# A nanobody against an acidic site on a MafI family immunity protein

Carboxylate groups are strongly hydrated, and a protein that covers them must make up for the water it displaces. That is the problem posed by this site on a MafI family immunity protein from an unclassified Streptomyces, where aspartates and glutamates surround a few nonpolar side chains on helices and adjoining loops. The binder is a 119-residue nanobody.

Target sequence, possibly one domain of the protein: MTVRLWNQTCDHLDAARAQLTGLPDIDLSATMEFLEHNELGLAFDCLVDLGDDLDLPLSFWQHLDRAAREMRLYSDALHKPHLTAADFCRHQLSAASERE

Starting nanobody: EVQLVESGGGLVQPGGSLRLSCAASGRTSIIYATGWFRQAPGQEREFVALIRKDRSRTDYSDSAKGRFTISRDNAKNTVYLQMNSLKPEDTGVYFCAAKIRKYSEFAYWGQGTQVTVSS

The predicted pose of the binder on its target:
């Protein structure tokens, strides 16, 4: 049986996931797989991908932002070849904050 | 780890049809999207079609629109590419590929299956 390490980061990711539970046509299987195997960076990526297509409240992005900060996923590199999930999270958090 | 195996390639006359299959095994739950790419001799690999696991959204290259249909059978963990009205310029090796994130490169690739459209 899988021992899941519970910590502050996992709690934030699970809180974000919970806001997607019950929404129509949302597939959480990848997210649940990554959380179960303690692959929290990949779980974060999946949640950002799912949220990118939805109009979610500020709290969803705040949870992901806290997880990203704890996992040190933000990069200040000036010349990135590709935007990361963390970059999209930061943009979405900013946009959600402006709507509130 | 995800493994992808293509099948269904072959020789067909112009105007003909083929259905390619991409069977996935291993940690298939982590797949975000599966797609098809093709490569003709001396050419760069080019995108053909993509299907998302979530909500089964599809995307096609300009050359594929109207002639090719991508679909998935979740129970069999298999993605299909139905290719109709085939032209000689469709000749090439067709690769199945999968990605685990929306904004990432395709991380898992099959070995390819040859499609030849010729008289």
């Amino acid at each position: 049986m899988t021992v899941r390490l519970w910590n502050q980061t996992c709690d934030h990711l699970d809180a974000a996931r919970a806001q997607l539970t019950g929404l129509p046509d949302i597939d959480l299987s990848a997210t649940m797989e990554f959380l179960e195997h303690n692959e929290l960076g990949l779980a974060f990526d999946c949640l950002v991908d799912l949220g990118d297509d939805l109009d979610l409240p500020l709290s969803f992005w705040q949870h992901l932002d806290r997880a990203a900060r704890e996992m040190r996923l933000y990069s200040d590199a000036l010349h990135k070849p590709h935007l990361t999930a963390a970059d999209f999270c930061r943009h979405q958090l900013s946009a959600a904050s402006e709507r509130e | 780890e995800v493994q992808l195996v293509e099948s269904g390639g072959g020789l067909v006359q112009p105007g003909g049809s083929l259905r390619l299959s991409c069977a996935a095994s291993g940690r298939t739950s982590i797949i975000y999207a599966t797609g098809w790419f093709r490569q003709a001799p001396g050419q760069e690999r080019e995108f053909v079609a993509l299907i998302r696991k979530d909500r089964s959204r599809t995307d096609y290259s300009d050359s594929a629109k109207g002639r090719f249909t991508i679909s998935r059978d979740n129970a069999k963990n298999t993605v299909y590419l139905q290719m109709n009205s085939l032209k000689p310029e469709d000749t090439g090796v067709y690769f199945c590929a999968a990605k685990i994130r929306k904004y990432s490169e395709f991380a898992y690739w099959g070995q390819g299956t040859q499609v030849t459209v010729s008289s």

All structures and changes in binding come from computed predictions of each variant's interface, and none is measured. Residues are numbered sequentially along each chain, without an antibody numbering scheme. A script chooses the replacements, and each step is compared with the parent sequence, the best design up to that point.

## The three CDR loops at the site

Step 1 makes the replacement S56V in CDR2, and predicted affinity increases. Ser56 has no stable contact, whereas valine rests against the target's Asp25 and forms a main-chain hydrogen bond with it. The branched side chain may favor an extended backbone suited to this loop, although neighboring contacts also rearrange. Val56 is carried forward.

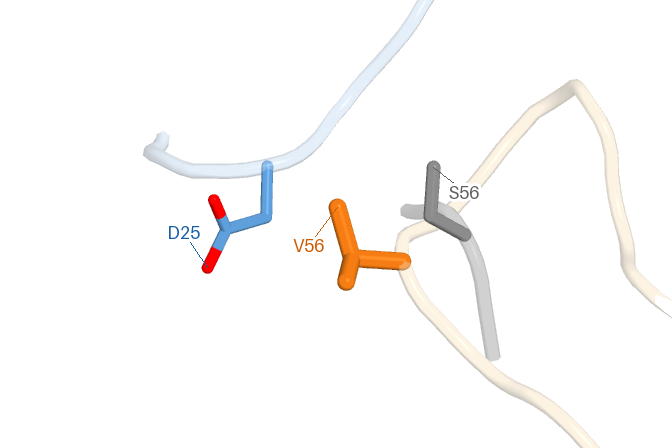
S56V beside target Asp25, with the old binder laid onto the new pose, the old side chain gray, the new one orange and the target blue. The close-ups each come from a single predicted structure, whose polar contacts are dashed; the description keeps to bonds found in a majority of the models.

With R101V in CDR3, step 2, the modelled interface deteriorates sharply. Arg101 lies against the target's Asp45, while the valine variant has no reliable pose. A short, neutral side chain probably complements this acidic patch poorly, and the parent sequence stays.

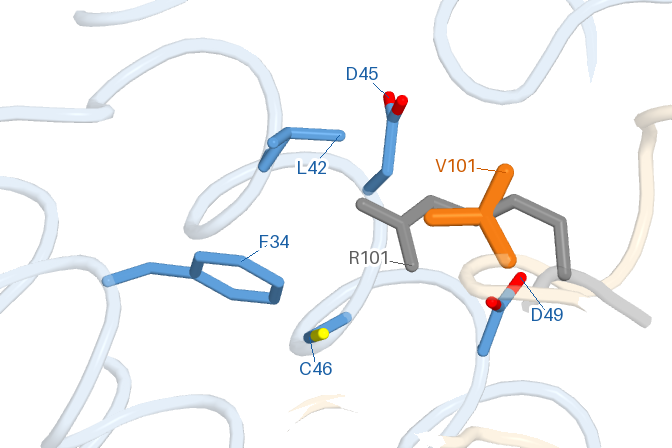
R101V with target Phe34, Leu42, Asp45, Cys46 and Asp49.

Step 3 introduces S29R in CDR1, and the modelled interface improves. The binder's Ser29 offers only a hydrogen bond to target Glu33. Arginine lies along that glutamate, forms salt bridges with it and with target Glu36, and makes a main-chain hydrogen bond to target Ala30. Its reach and positive charge plausibly suit these carboxylates, which sit a helical turn apart. Arg29 joins Val56 in the parent sequence.

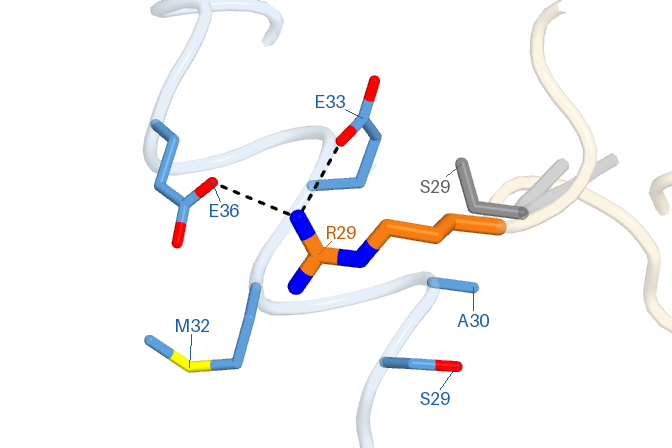
S29R with target Ser29, Ala30, Met32, Glu33 and Glu36.

Predicted affinity decreases in step 4, with R55Y in CDR2. Arg55 touches the target's Leu50 and Asp53. Tyrosine keeps the Asp53 contact, leaves Leu50 and reaches target Asp25, Ile26 and Leu54, with a main-chain hydrogen bond to Asp25. The binder's Val56 loses its hold on Asp25, so the ring may gain its contacts at a neighbor's expense. It is not retained.

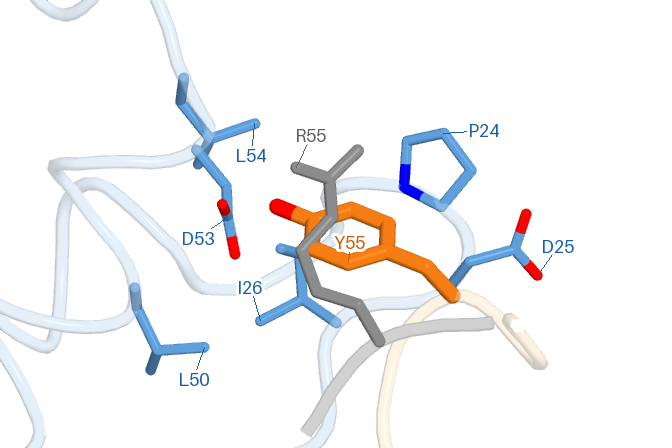
R55Y with target Asp25, Ile26, Leu50, Asp53 and Leu54.

## CDR3 and its partners along the Asp45 to Asp53 stretch of the target

Step 5 tests R101M, and predicted affinity decreases steeply. In the current parent sequence, Arg101 forms salt bridges with target Asp45 and Asp49, but the methionine variant cannot be placed with confidence. Methionine is long and flexible yet uncharged, which suggests that reach alone is insufficient here.

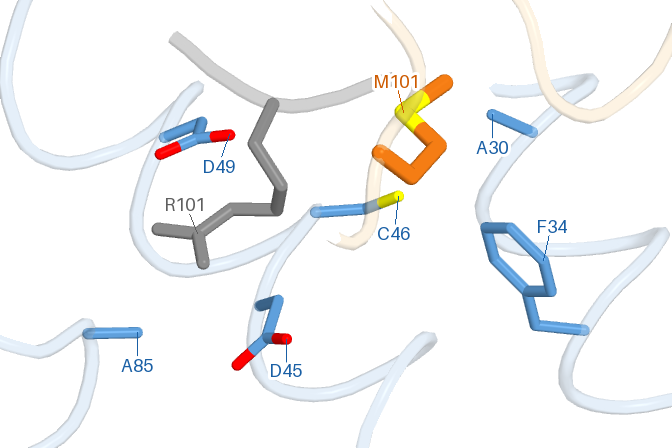
R101M laid onto the earlier design's pose, with target Asp45, Cys46, Asp49 and Ala85.

Step 6 pairs Y32F in CDR1 with R101V, and the modelled interface deteriorates greatly. Phe32 settles against target Asp49, which Tyr32 only grazes. Val101 still touches target Asp45 but cannot form arginine's salt bridges. The binder's Arg29 also loses target Glu36, and its Tyr103 loses target Phe88. The result resembles that of R101V alone and says little about Y32F, and both are set aside.

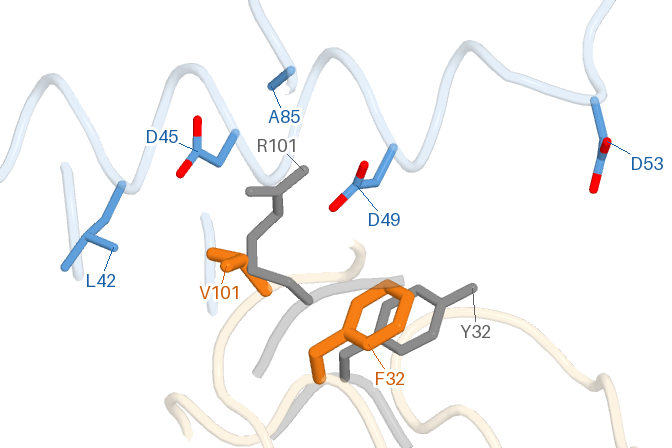
R101V and Y32F with target Leu42, Asp45, Asp49, Asp53 and Ala85.

Combining I30F in CDR1 with Y103L in CDR3, step 7 brings a large decrease in predicted affinity. In the parent sequence, Ile30 meets target Phe34, while Tyr103 hydrogen-bonds to target Asp52 and leans on Phe88. The variant yields no dependable pose. Added bulk at position 30 or loss of the phenol at 103 could be responsible, and this step cannot separate them.

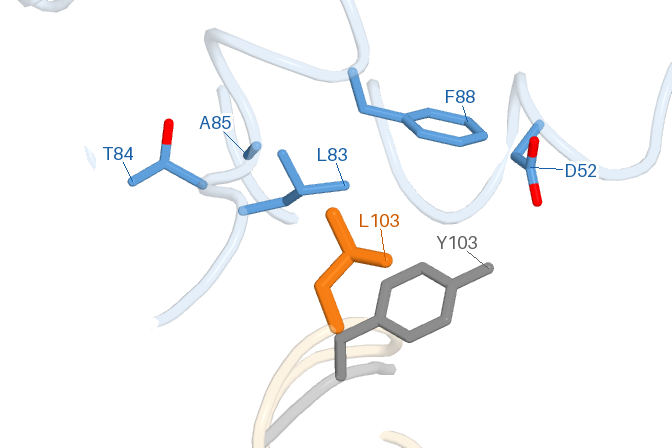
Y103L with target Asp52, Leu83, Thr84, Ala85 and Phe88.

In step 8, D54N in CDR2 accompanies R101G, and the modelled interface again deteriorates severely. The binder's Asp54 normally touches target Leu50 and shares a main-chain hydrogen bond with target Asp27. Glycine removes the side chain that pairs with target Asp45 and Asp49. No trustworthy pose emerges, and because losing Arg101 is costly by itself, the effect of Asn54 remains unclear.

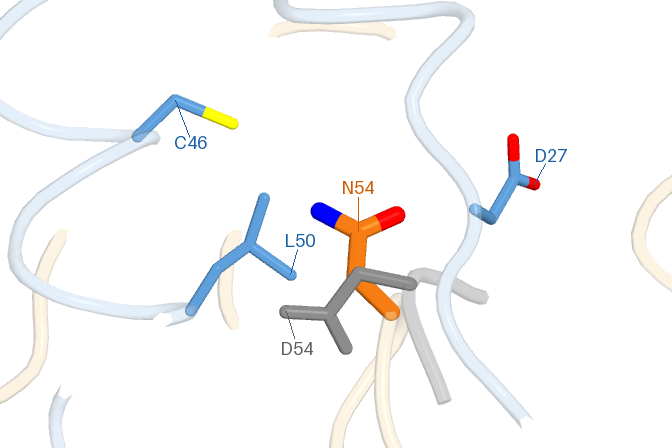
D54N with target Asp27, Cys46 and Leu50.

Step 9 applies Y103I alone, and predicted affinity decreases greatly. The pose is too uncertain for new contacts to be read. Isoleucine has neither a hydroxyl for target Asp52 nor a ring for target Phe88, so tyrosine's mix of polar and aromatic character probably matters.

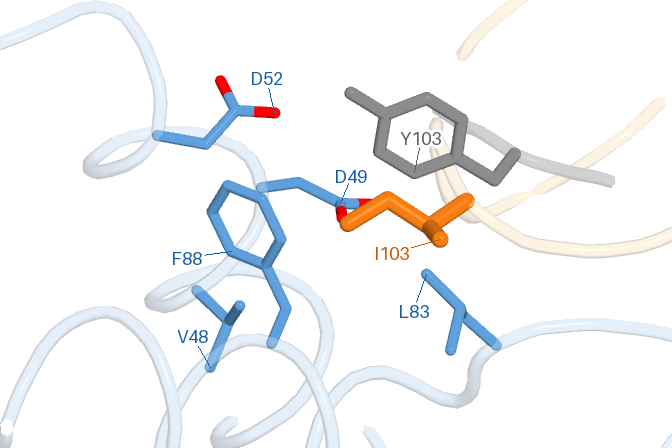
Y103I with target Val48, Asp49, Asp52, Leu83 and Phe88.

The replacement D54F, step 10, causes a large deterioration of the modelled interface. Aspartate fits beside target Asp27 and Leu50, whereas the phenylalanine variant has no credible placement. Exchanging a negative charge for a nonpolar ring might seem attractive on an acidic target, but the ring may crowd the site or disturb the shape of CDR2. The parent sequence still carries only S56V and S29R.

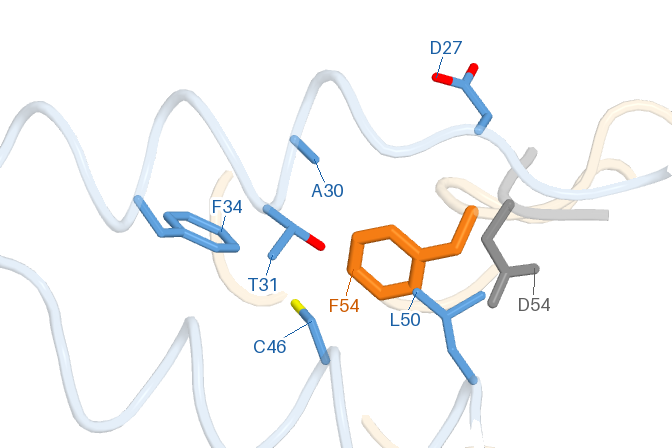
D54F with target Asp27, Ala30, Phe34, Cys46 and Leu50.

## CDR1 and the target helix bearing Glu33

Step 11, I30V, leaves predicted affinity essentially unchanged. Valine contacts target Phe34 as isoleucine does, suggesting that a compact, beta-branched side chain is enough. With no clear gain, Ile30 stays.

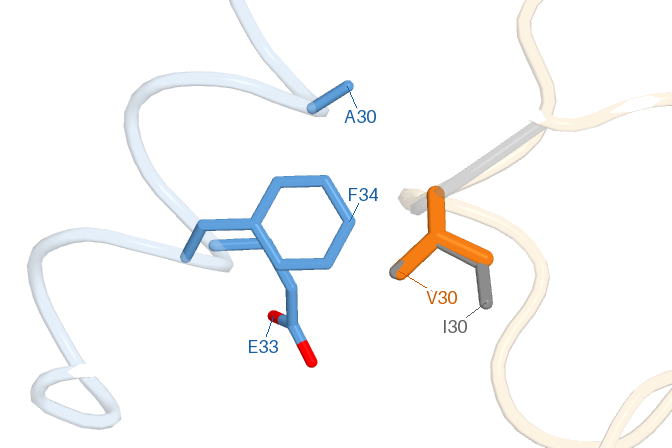
I30V with target Ala30, Glu33 and Phe34.

With R29Y in step 12, predicted affinity decreases sharply. Tyrosine lies against target Glu33 and Phe34 and hydrogen-bonds to Glu39, but gives up arginine's salt bridges to Glu33 and Glu36. The binder's Arg27 also loses target Glu33, and its Arg101 loses the salt bridge to target Asp45. Ring contacts appear to be a poor exchange for these charge pairs.

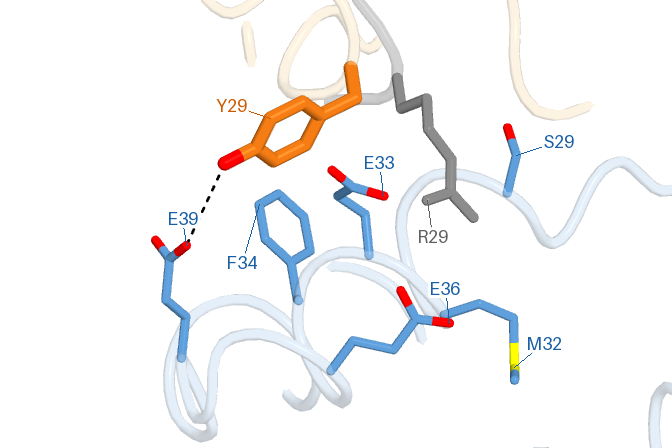
R29Y with target Glu33, Phe34, Glu36 and Glu39.

Step 13 makes the replacement I30L, and the modelled interface deteriorates. Leucine keeps target Phe34 and additionally reaches Leu42, yet the binder's Arg27 parts from target Glu33 and its Arg29 from target Glu36. Since valine is tolerated, moving the branch point outward may shift CDR1 and misalign the arginines.

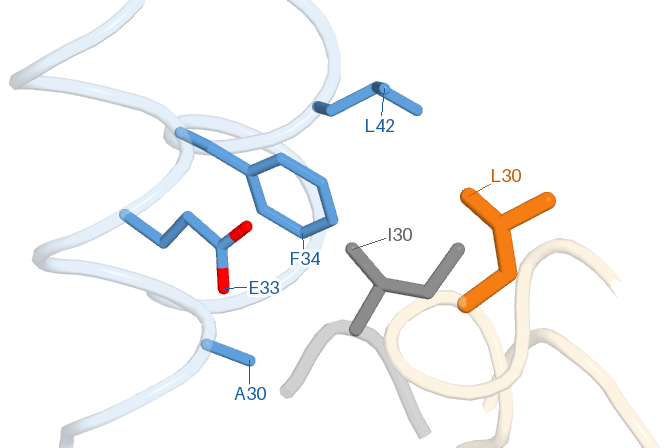
I30L with target Ala30, Glu33, Phe34 and Leu42.

A large decrease in predicted affinity follows R29L in step 14. The variant has no well-defined pose, and leucine can offer target Glu33 and Glu36 neither a charge nor a side-chain hydrogen bond. Together with the tyrosine result, this suggests that hydrophobic bulk does not substitute for Arg29.

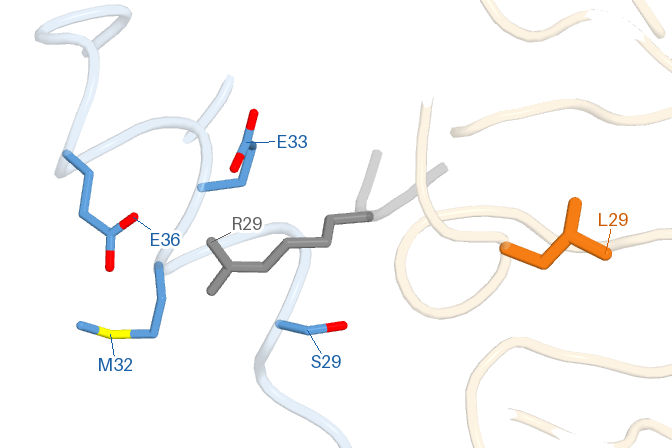
R29L laid onto the earlier design's pose, with target Ser29, Met32, Glu33 and Glu36.

Step 15 introduces R27Y, and predicted affinity decreases. The binder's Arg27 forms salt bridges with target Glu33 and Glu39, whereas tyrosine only brushes target Phe34. The salt bridges from Arg29 to target Glu36 and from Arg101 to target Asp45 also disappear. Lost charge pairing is the likely cause, and the parent sequence is kept.

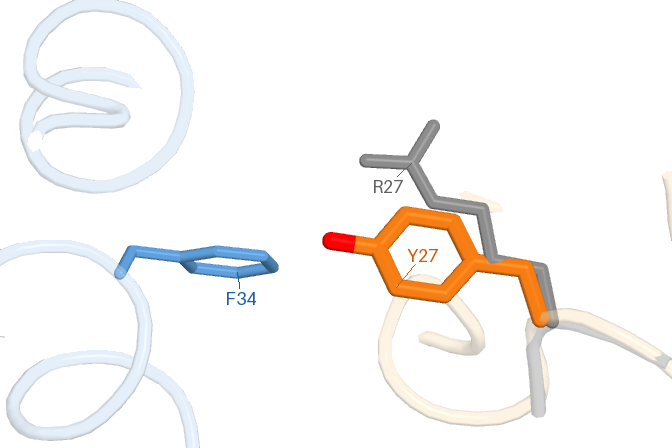
R27Y near target Phe34, with the old binder laid onto the new pose.

## Across the binder's loops

Step 16 combines Y32F with R55I, and the modelled interface improves. Phe32 makes firm contact with target Asp49, which tyrosine scarcely reaches. Ile55 stays against target Asp53 but drops arginine's contact with Leu50. Arg55 forms no salt bridge in the parent sequence, so its charge may be dispensable, and isoleucine leaves Val56 in place where tyrosine does not. Neither replacement is tested alone, so the gain belongs to the pair, and both are carried forward.

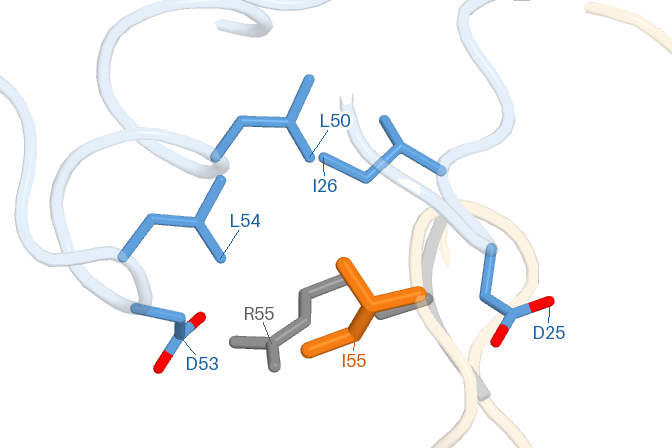
R55I with target Asp25, Ile26, Leu50, Asp53 and Leu54.

With I31T in CDR1 and A107E in CDR3, step 17, predicted affinity decreases. Neither position holds a lasting contact with the target before or after, so the contacts do not explain the result. A new negative charge facing an acidic protein, or altered loop shape, might contribute. Neither replacement is kept.

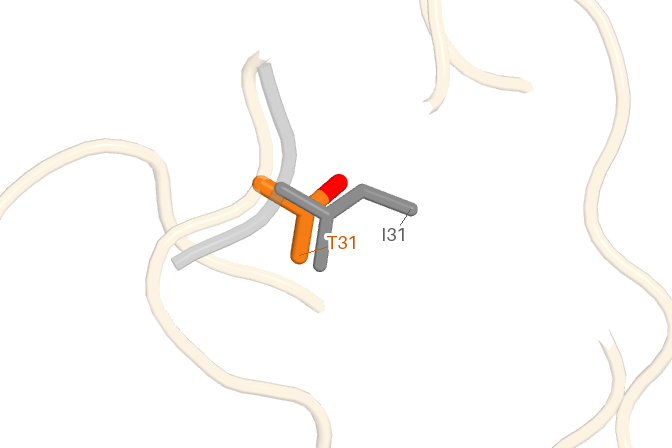
I31T, with no target residue close enough to be drawn.

Step 18 joins R29N with D54N, and the modelled interface deteriorates greatly. Asn29 hydrogen-bonds to target Glu33 and touches Phe34, but lacks arginine's salt bridges. Asn54 keeps the main-chain bond to target Asp27 and loses Leu50. The binder's Arg27 also leaves target Glu33, and its Lys102 loses a backbone hydrogen bond to target Asp49. The outcome fits the other losses of Arg29, though a contribution from Asn54 cannot be excluded.

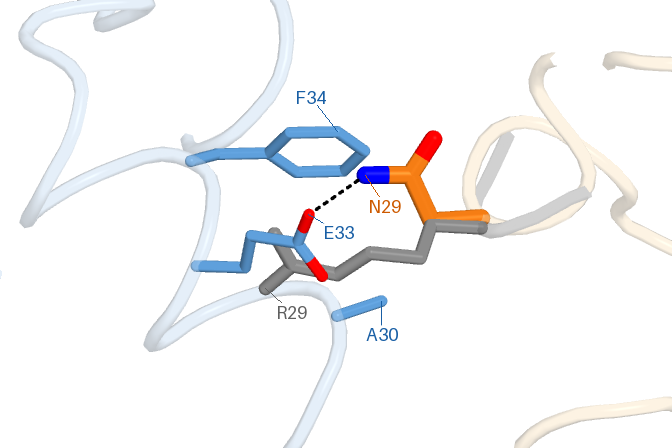
R29N with target Ala30, Glu33 and Phe34, the old binder laid onto the new pose.

## What the target wants from a binder

The best design is that of step 16, carrying S29R, Y32F, R55I and S56V. Its interface is modelled with confidence, and its predicted affinity is far higher than that of the starting nanobody.

Final nanobody: EVQLVESGGGLVQPGGSLRLSCAASGRTRIIFATGWFRQAPGQEREFVALIRKDIVRTDYSDSAKGRFTISRDNAKNTVYLQMNSLKPEDTGVYFCAAKIRKYSEFAYWGQGTQVTVSS

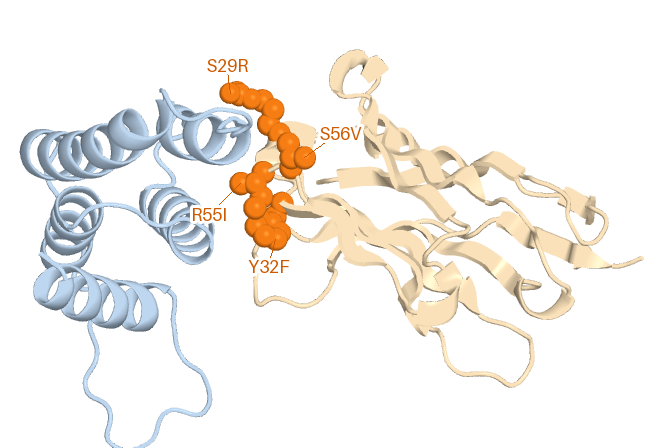
The final complex, with the target pale blue, the binder pale orange and the side chains that differ from the start as orange spheres.

The predictions favor long, positively charged side chains where they can pair with carboxylates. The binder's Arg27 serves target Glu33 and Glu39, Arg29 serves Glu33 and Glu36, and Arg101 serves Asp45 and Asp49. Its Arg52 and Lys102 also form salt bridges, to target Asp53 and, for the lysine, Asp52, though neither position is varied.

Around these charges, the models favor fit over size. On the binder, position 30 suits isoleucine or valine against target Phe34, and position 103 suits tyrosine between target Asp52 and Phe88. Position 54 does best with its original aspartate, and position 56 prefers valine to serine beside target Asp25. Phe32 and Ile55 are supported as a pair.

The predictions argue against neutral replacements for the arginines at binder positions 27, 29 and 101, aromatic rings at 54 or 55, leucine at 30 and an aliphatic side chain at 103. Additional nonpolar contact is best avoided when it comes at the cost of the modelled salt bridges.